Substitutions in a nanobody against a thioesterase family protein

A tyrosine on a helix marks this site on the target, a thioesterase family protein from Planctomycetaceae. Beside it lies a leucine-rich strand, while farther along the helix stand a glutamate and an arginine. Nothing here is measured: all structures and effects on binding are computed.

Target: MGFLHHSNFLSYFEVGRTELFRAQGGNYRRMEELGLFFVVAQFTVRFRKPARYDDLLTLNTSISRITPAKLEHHYELLRGTDLICLADSVLACVDSTGQVQRIPNNLVQMTSDL

Starting nanobody: QVQLQESGGGLVQAGGSLRLSCAASGTPLSEYDIGWYRQAPGKQREWVAGITKGNILMYADFVKGRFTISRDNAKNTVFLQMNSLKPEDTAVYYCNRMSGFGGASSGPWGKGTQVTVSS

This is the structural model for those sequences.
Amino acid sequence: MGFLHHSNFLSYFEVGRTELFRAQGGNYRRMEELGLFFVVAQFTVRFRKPARYDDLLTLNTSISRITPAKLEHHYELLRGTDLICLADSVLACVDSTGQVQRIPNNLVQMTSDL
Amino acid sequence: QVQLQESGGGLVQAGGSLRLSCAASGTPLSEYDIGWYRQAPGKQREWVAGITKGNILMYADFVKGRFTISRDNAKNTVFLQMNSLKPEDTAVYYCNRMSGFGGASSGPWGKGTQVTVSS
Repeated sequence: MGFLHHSNFLSYFEVGRTELFRAQGGNYRRMEELGLFFVVAQFTVRFRKPARYDDLLTLNTSISRITPAKLEHHYELLRGTDLICLADSVLACVDSTGQVQRIPNNLVQMTSDL
Repeated sequence: QVQLQESGGGLVQAGGSLRLSCAASGTPLSEYDIGWYRQAPGKQREWVAGITKGNILMYADFVKGRFTISRDNAKNTVFLQMNSLKPEDTAVYYCNRMSGFGGASSGPWGKGTQVTVSS
């Protein structure tokens, strides 16, 4: 099995959304200081075309929805302009006991004006 | 420990190009997810682009289309080709390992390489 095995996909998508979170002004250290964490509640991957081990692929990550307690992302994996794979994730904001909590207002910017 | 050294910065006119290099010694870069980051004076360090050990490329929205990240395993080097440079790209550029969980760059920062874009 090539490097795009299912065990590798989640890691790569996590890197993509982590860097997007920081680019949007997010601060994981600040979240941890408040005792808050994002956990994966749902992840869906749909393969459109096969990909080989040595393919050069570009990952585009975007925020698809922000609700009071959830952050949803959309992922596109492309070979040039050719769509290889789509994915979507739902992250829930929780405290150290696992209880769902509100995302602090100033931590993740709403994207309603896009 | 992974030791990374940035190079290739310089002074360039707006619209110009530079190619940055991130070289590792003693450790294959093919085993790591590598990112480029930049920091302008008085601003927070921000992620620019990344390449995973599985050759997945990622770009911040503000640089997509102008910058290209690549890796040459034979040279043990990751490159950032920067085209159509703008004065707002002026910053010290750093490379580091990317981490998806909680720790952005998981290692110490190098000295970086200065990019200055004049108008």

Numbering is sequential along each chain and follows no antibody scheme. The binder's second recognition loop, CDR2, pairs its backbone with target L57 and L59 and rests against the tyrosine, Y12. Its third, CDR3, meets the helix at target V15 and T18. Each variant is made from the running best, initially this starting design.

The first variant, G103N, replaces a CDR3 glycine that grazes target R22. Following G103N, the binder is predicted to bind more weakly. The asparagine's backbone hydrogen-bonds to R22, but binder Y37 and G100 lose their bonds to target E19 and T18, which may outweigh the gain.

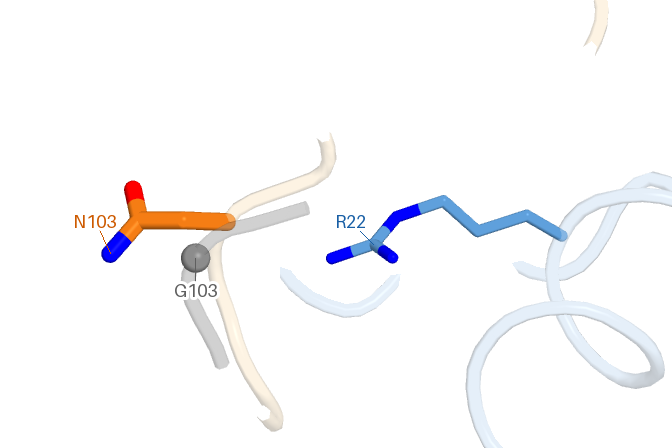
G103N beside target R22, with the old side chain gray, the new one orange and target residues blue. The close-ups each come from a single predicted structure, whose polar contacts are dashed; the text goes by what most predictions agree on, which may be fewer bonds.

N55L changes a CDR2 asparagine whose backbone pairs with target L57. The variant shows poorer predicted binding. Leucine keeps that backbone bond, so the contacts do not explain the decline.

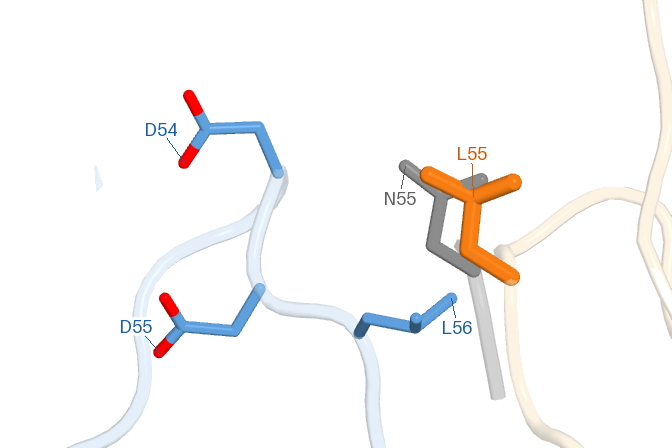
N55L near target D54, D55 and L56.

S99K/A104Y changes two CDR3 residues that brush target R22, with S99 also near T18. Modelled binding holds, and the starting design stays. The lysine's backbone bonds to R22, the tyrosine meets target R29, and binder F101 reaches target Y28 and F38. Losing the bond from binder G100 to T18 may offset these additions.

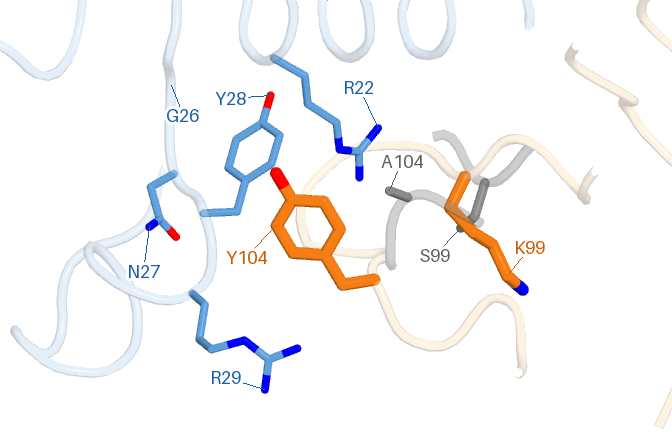
S99K/A104Y with target R22, Y28 and R29.

N55Q/M58F alters the backbone-paired asparagine and a CDR2 methionine lying against target V15 and L59. The pair severely compromises predicted affinity, and the binder cannot be placed reliably. A rigid ring may fit poorly where methionine can bend, though neither substitution is tested alone.

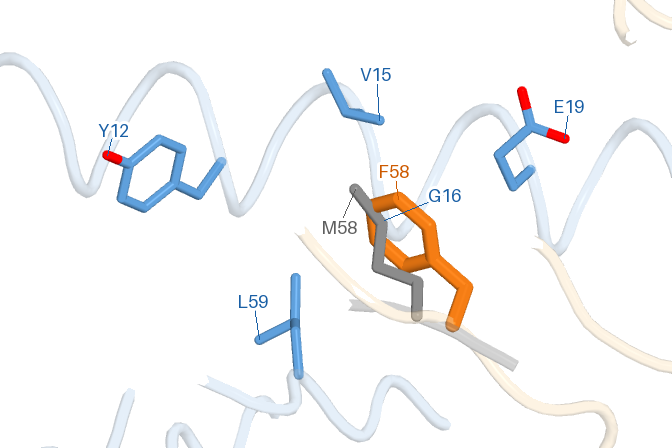
M58F among target Y12, V15, G16, E19 and L59.

L57Y/F101L replaces the CDR2 leucine lying along target L56, L57 and T58, and a CDR3 phenylalanine that skims target E14. The model suggests that this greatly loosens binding versus the running best. No dependable arrangement of the complex emerges, leaving the cause open.

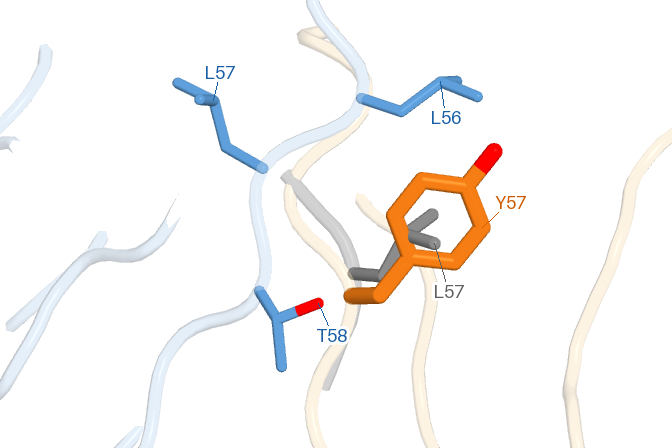
Binder L57Y beside target L56, L57 and T58.

T52I/N55L changes the CDR2 threonine resting on target Y12, along with the asparagine paired with target L57. Following these substitutions, the binder is expected to bind more strongly, and it becomes the running best. I52 touches target V15 as well as Y12, and L55 reaches target L4. Binder R71, S99 and F101 gain contacts with target L56, R22 and Y28, while binder Y37, G54 and M98 lose theirs with E19, Y12 and V15. Since N55L alone is unfavorable, isoleucine probably supplies the benefit by covering more nonpolar surface, perhaps in cooperation with the leucine.

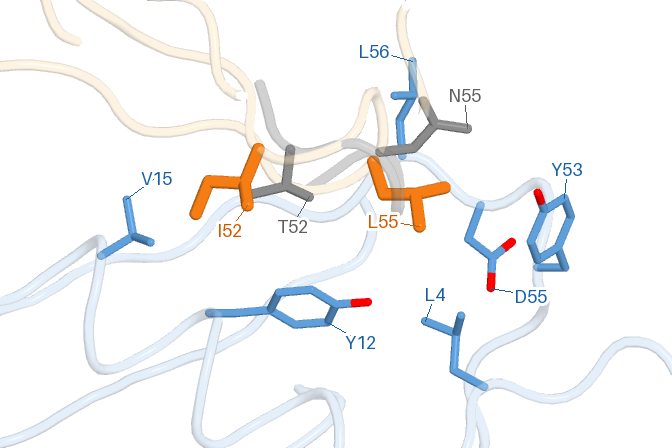
T52I/N55L with target L4, Y12, V15 and Y53.

I52F/I56F replaces that isoleucine and binder I56, which nestles among target Y12, L57, L59 and L77. The variant shows far poorer predicted binding. With no trustworthy placement to inspect, one plausible reading is that two aromatic rings overfill this hydrophobic patch.

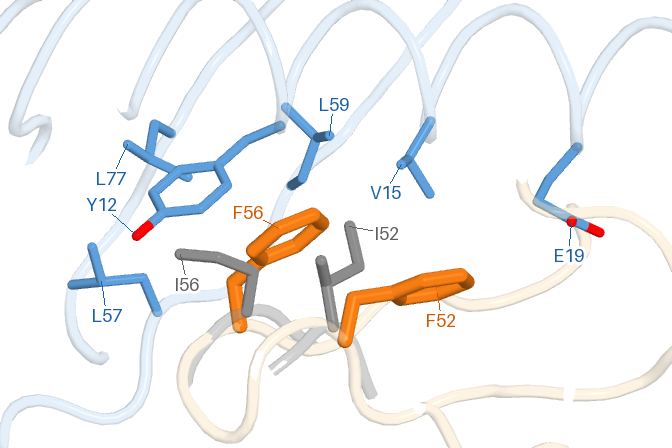
I52F/I56F among target Y12, V15, L57, L59 and L77.

I52M/G103S changes the isoleucine on target Y12 and V15 and the glycine lightly touching target R22 and E32. Computed binding worsens sharply. Methionine keeps the same partners and the serine's backbone bonds to R22. Despite other gains, binder I56, L57 and R71 lose packing against the target strand, suggesting that CDR2 sits less snugly.

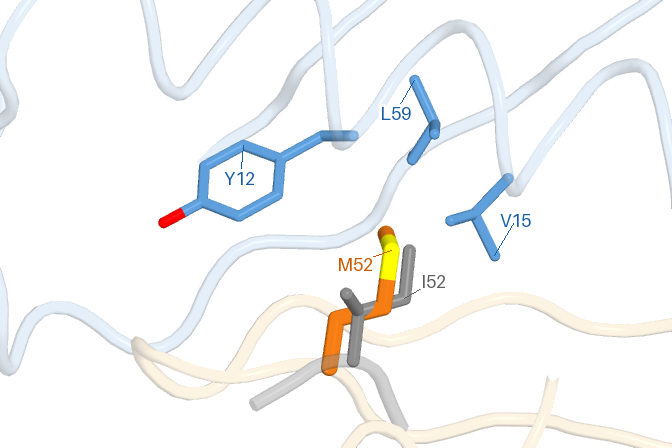
I52M beside target Y12, V15 and L59.

L55G/S99P replaces the leucine touching target L4 and the serine bonded to target R22. The pair badly compromises predicted affinity, and the model settles on no credible complex. Glycine may slacken the backbone paired with target L57, or proline may restrict CDR3 to an awkward shape.

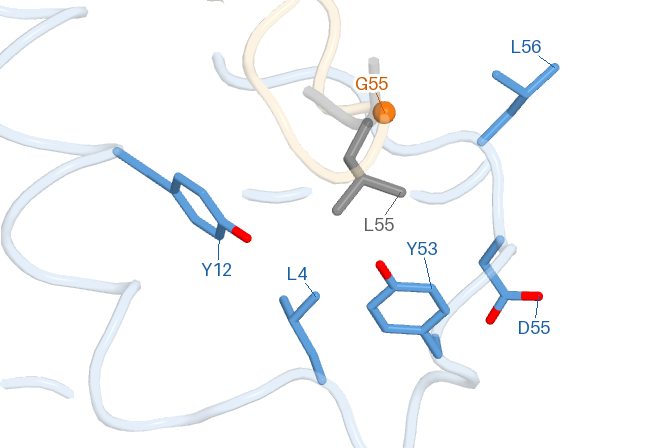
L55G near target L4, Y12 and Y53.

S99G removes the side chain of the same R22-bonded serine. The modelled complex suggests essentially no change in binding, and the running best stays. Glycine bonds to target R22 through its backbone, so the serine hydroxyl appears dispensable.

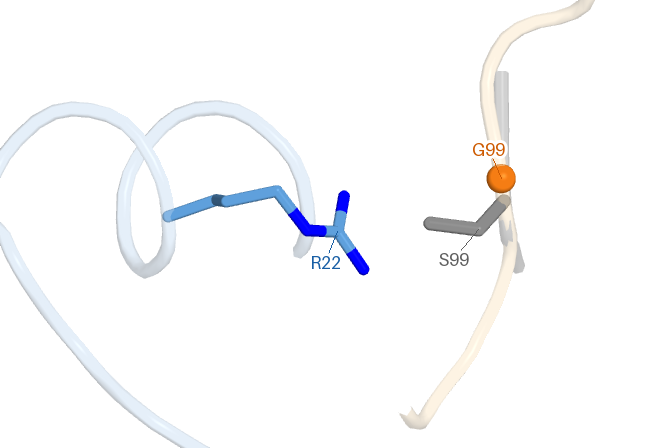
S99G beside target R22.

M98H replaces a CDR3 methionine resting against target E19. Following M98H, the binder is predicted to bind about as strongly as before, and methionine is retained. Histidine hydrogen-bonds to E19, binder G102 takes over from S99 in bonding to target R22, and binder F101 leaves target Y28. These exchanges seem to balance.

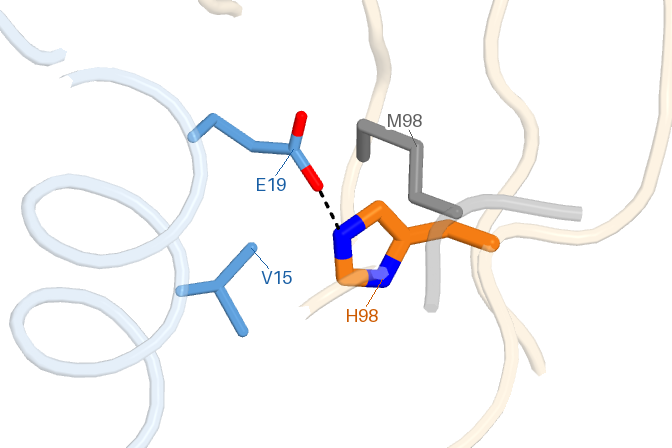
M98H with target V15 and E19.

F101Y/G103D changes the phenylalanine lying against target E14 and Y28 and the glycine near target R22 and E32. The variant shows better predicted binding and becomes the running best. Y101 only skims R22 and E32, and D103 only skims R22, so direct contacts explain little. Aspartate's negative charge may suit the nearby arginine, but neither substitution can be credited separately.

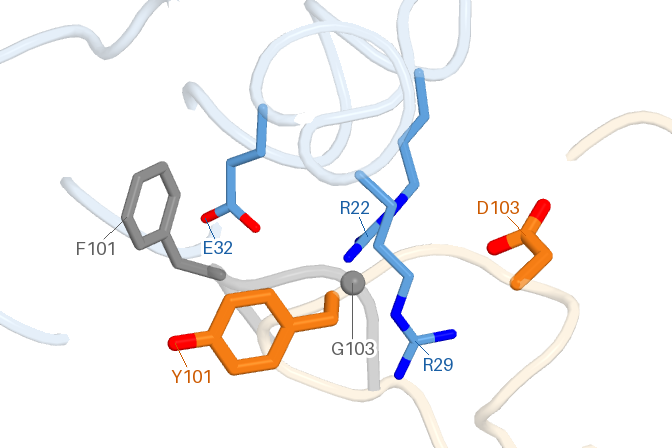
F101Y/G103D near target R22, R29 and E32, with the old binder laid onto the new pose.

G54T/G102L gives side chains to two glycines, one in CDR2 at the edge of target L56 and one in CDR3 grazing target R22. Modelled binding worsens greatly. T54 remains peripheral and L102 reaches target Y28, while binder R71 loses its contact with L56. Glycine permits backbone turns that other residues resist, and one of these loops may need that freedom.

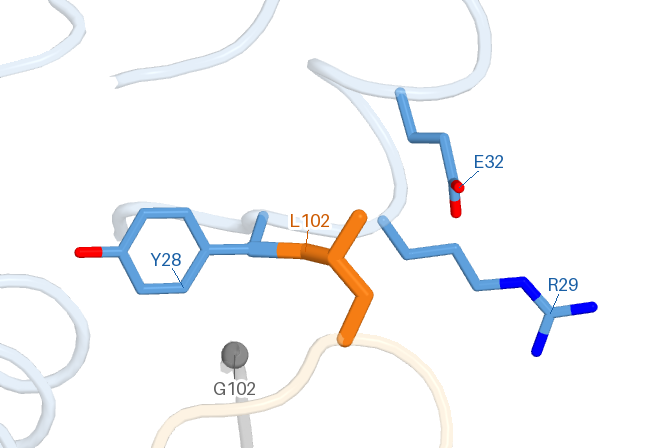
G102L near target Y28, R29 and E32, with the old binder laid onto the new pose.

I56V/M58N changes the isoleucine set among target Y12, L57, L59 and L77 and the methionine covering target V15, E19 and L59. The pair heavily compromises expected affinity. The shorter valine no longer reaches L77, and the polar asparagine makes only glancing contact with target G16 and L59. The hydrophobic patch is probably left underfilled.

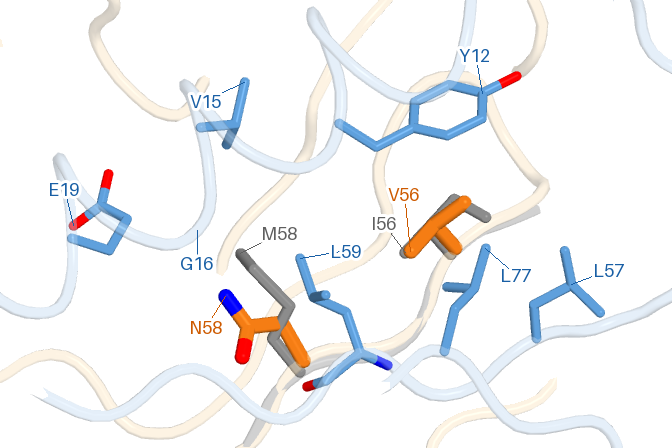
I56V/M58N among target Y12, V15, G16, L59 and L77.

L57Y/G100S replaces the binder leucine lying on target L56 and L57 and a glycine whose backbone bonds to target R22. The modelled complex suggests looser binding than the running best. Tyrosine keeps the backbone pairing but loses L56, and serine engages target E14 and T18 instead of R22. Binder L55 loses its backbone bond and R71 its packing, so a frayed grip on the strand may be responsible.

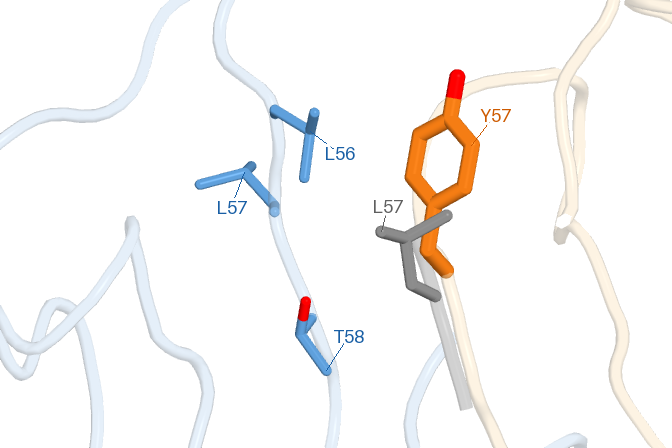
Binder L57Y alongside target L56, L57 and T58.

G54L enlarges the CDR2 glycine at the edge of target L56. Following G54L, predicted binding is about as strong as before, and glycine stays. Leucine also scarcely reaches the target, which suggests that this position has room for a side chain but little to offer it.

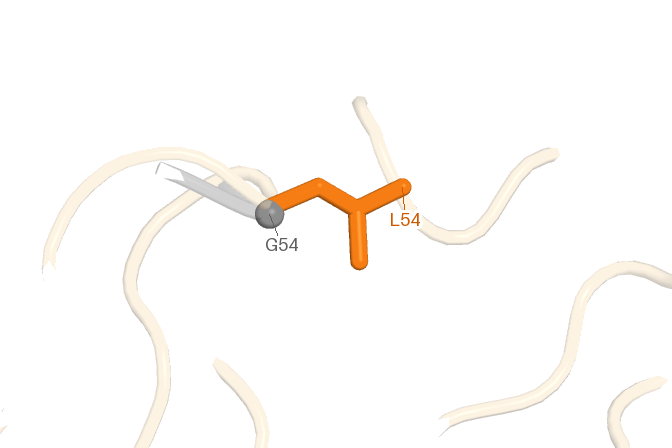
G54L, with no target residue close enough to be drawn.

A104Y replaces a CDR3 alanine that now has no steady contact with the target. The variant shows better computed binding and becomes the running best. Tyrosine lies across target E19, R22 and A23, hydrogen-bonding to E19 and the backbone of A23, while binder Y101 pairs its backbone with target Y28 and R29. A broad ring with a polar tip suits this partly charged helix and may anchor the loop. The same substitution brought no net gain alongside S99K in the starting design, so its value seems to depend on its surroundings.

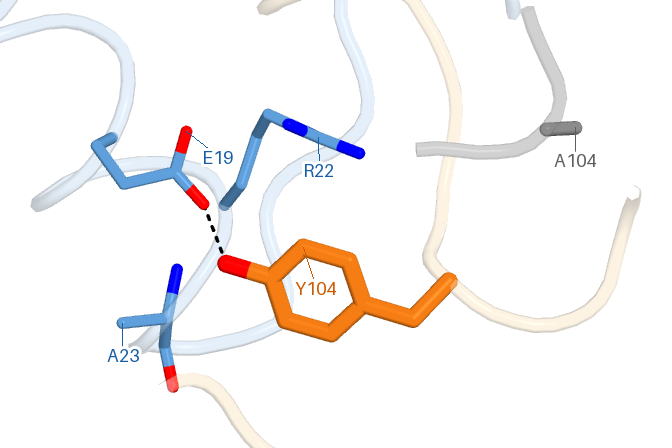
A104Y with target E19, R22 and A23, the old binder laid onto the new pose.

L55H changes the leucine that now touches target Y53 and pairs with target L57. The substitution leaves predicted affinity about the same, and leucine is kept. Histidine contacts target L4, Y12 and Y53 and hydrogen-bonds to Y12 and the backbones of Y53 and D55, while binder L57 loses target L56. The cost of stripping water from polar groups may cancel the new bonds.

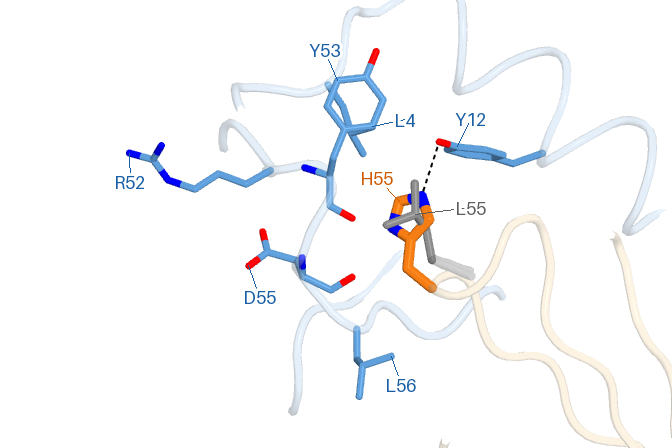
L55H among target L4, Y12, Y53, D55 and L56.

The best design overall carries T52I/N55L/F101Y/G103D/A104Y. It is predicted to bind far better than the start, with a confidently modelled interface.

Final nanobody: QVQLQESGGGLVQAGGSLRLSCAASGTPLSEYDIGWYRQAPGKQREWVAGIIKGLILMYADFVKGRFTISRDNAKNTVFLQMNSLKPEDTAVYYCNRMSGYGDYSSGPWGKGTQVTVSS

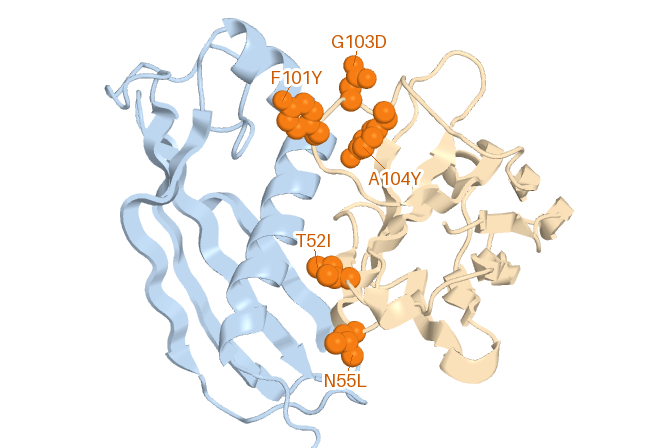
The whole final complex, with the target pale blue, the binder pale orange and side chains that differ from the start as orange spheres.

The predictions favor a binder whose positions 55 and 57 pair their backbones with the target strand, surrounded by medium-sized nonpolar side chains. Binder I52 covers target Y12 and V15, I56 reaches target L77, L57 lies on target L56, and M58 meets target L59. Position 55 accepts leucine or histidine in this setting. Binder W47, Y59 and R71 lend support at target E19, T58 and L56.

In CDR3, they favor tyrosine at 104 against the target helix, in a loop that also carries Y101, which engages target Y28, R29 and E32, and D103. Binder positions 54, 98 and 99 tolerate some change without benefit. The predictions discourage aromatic rings at binder 52, 56, 57 and 58, smaller or more polar residues at 56 and 58, and changes to backbone freedom such as L55G, S99P and G102L, although each of these warnings rests on paired substitutions.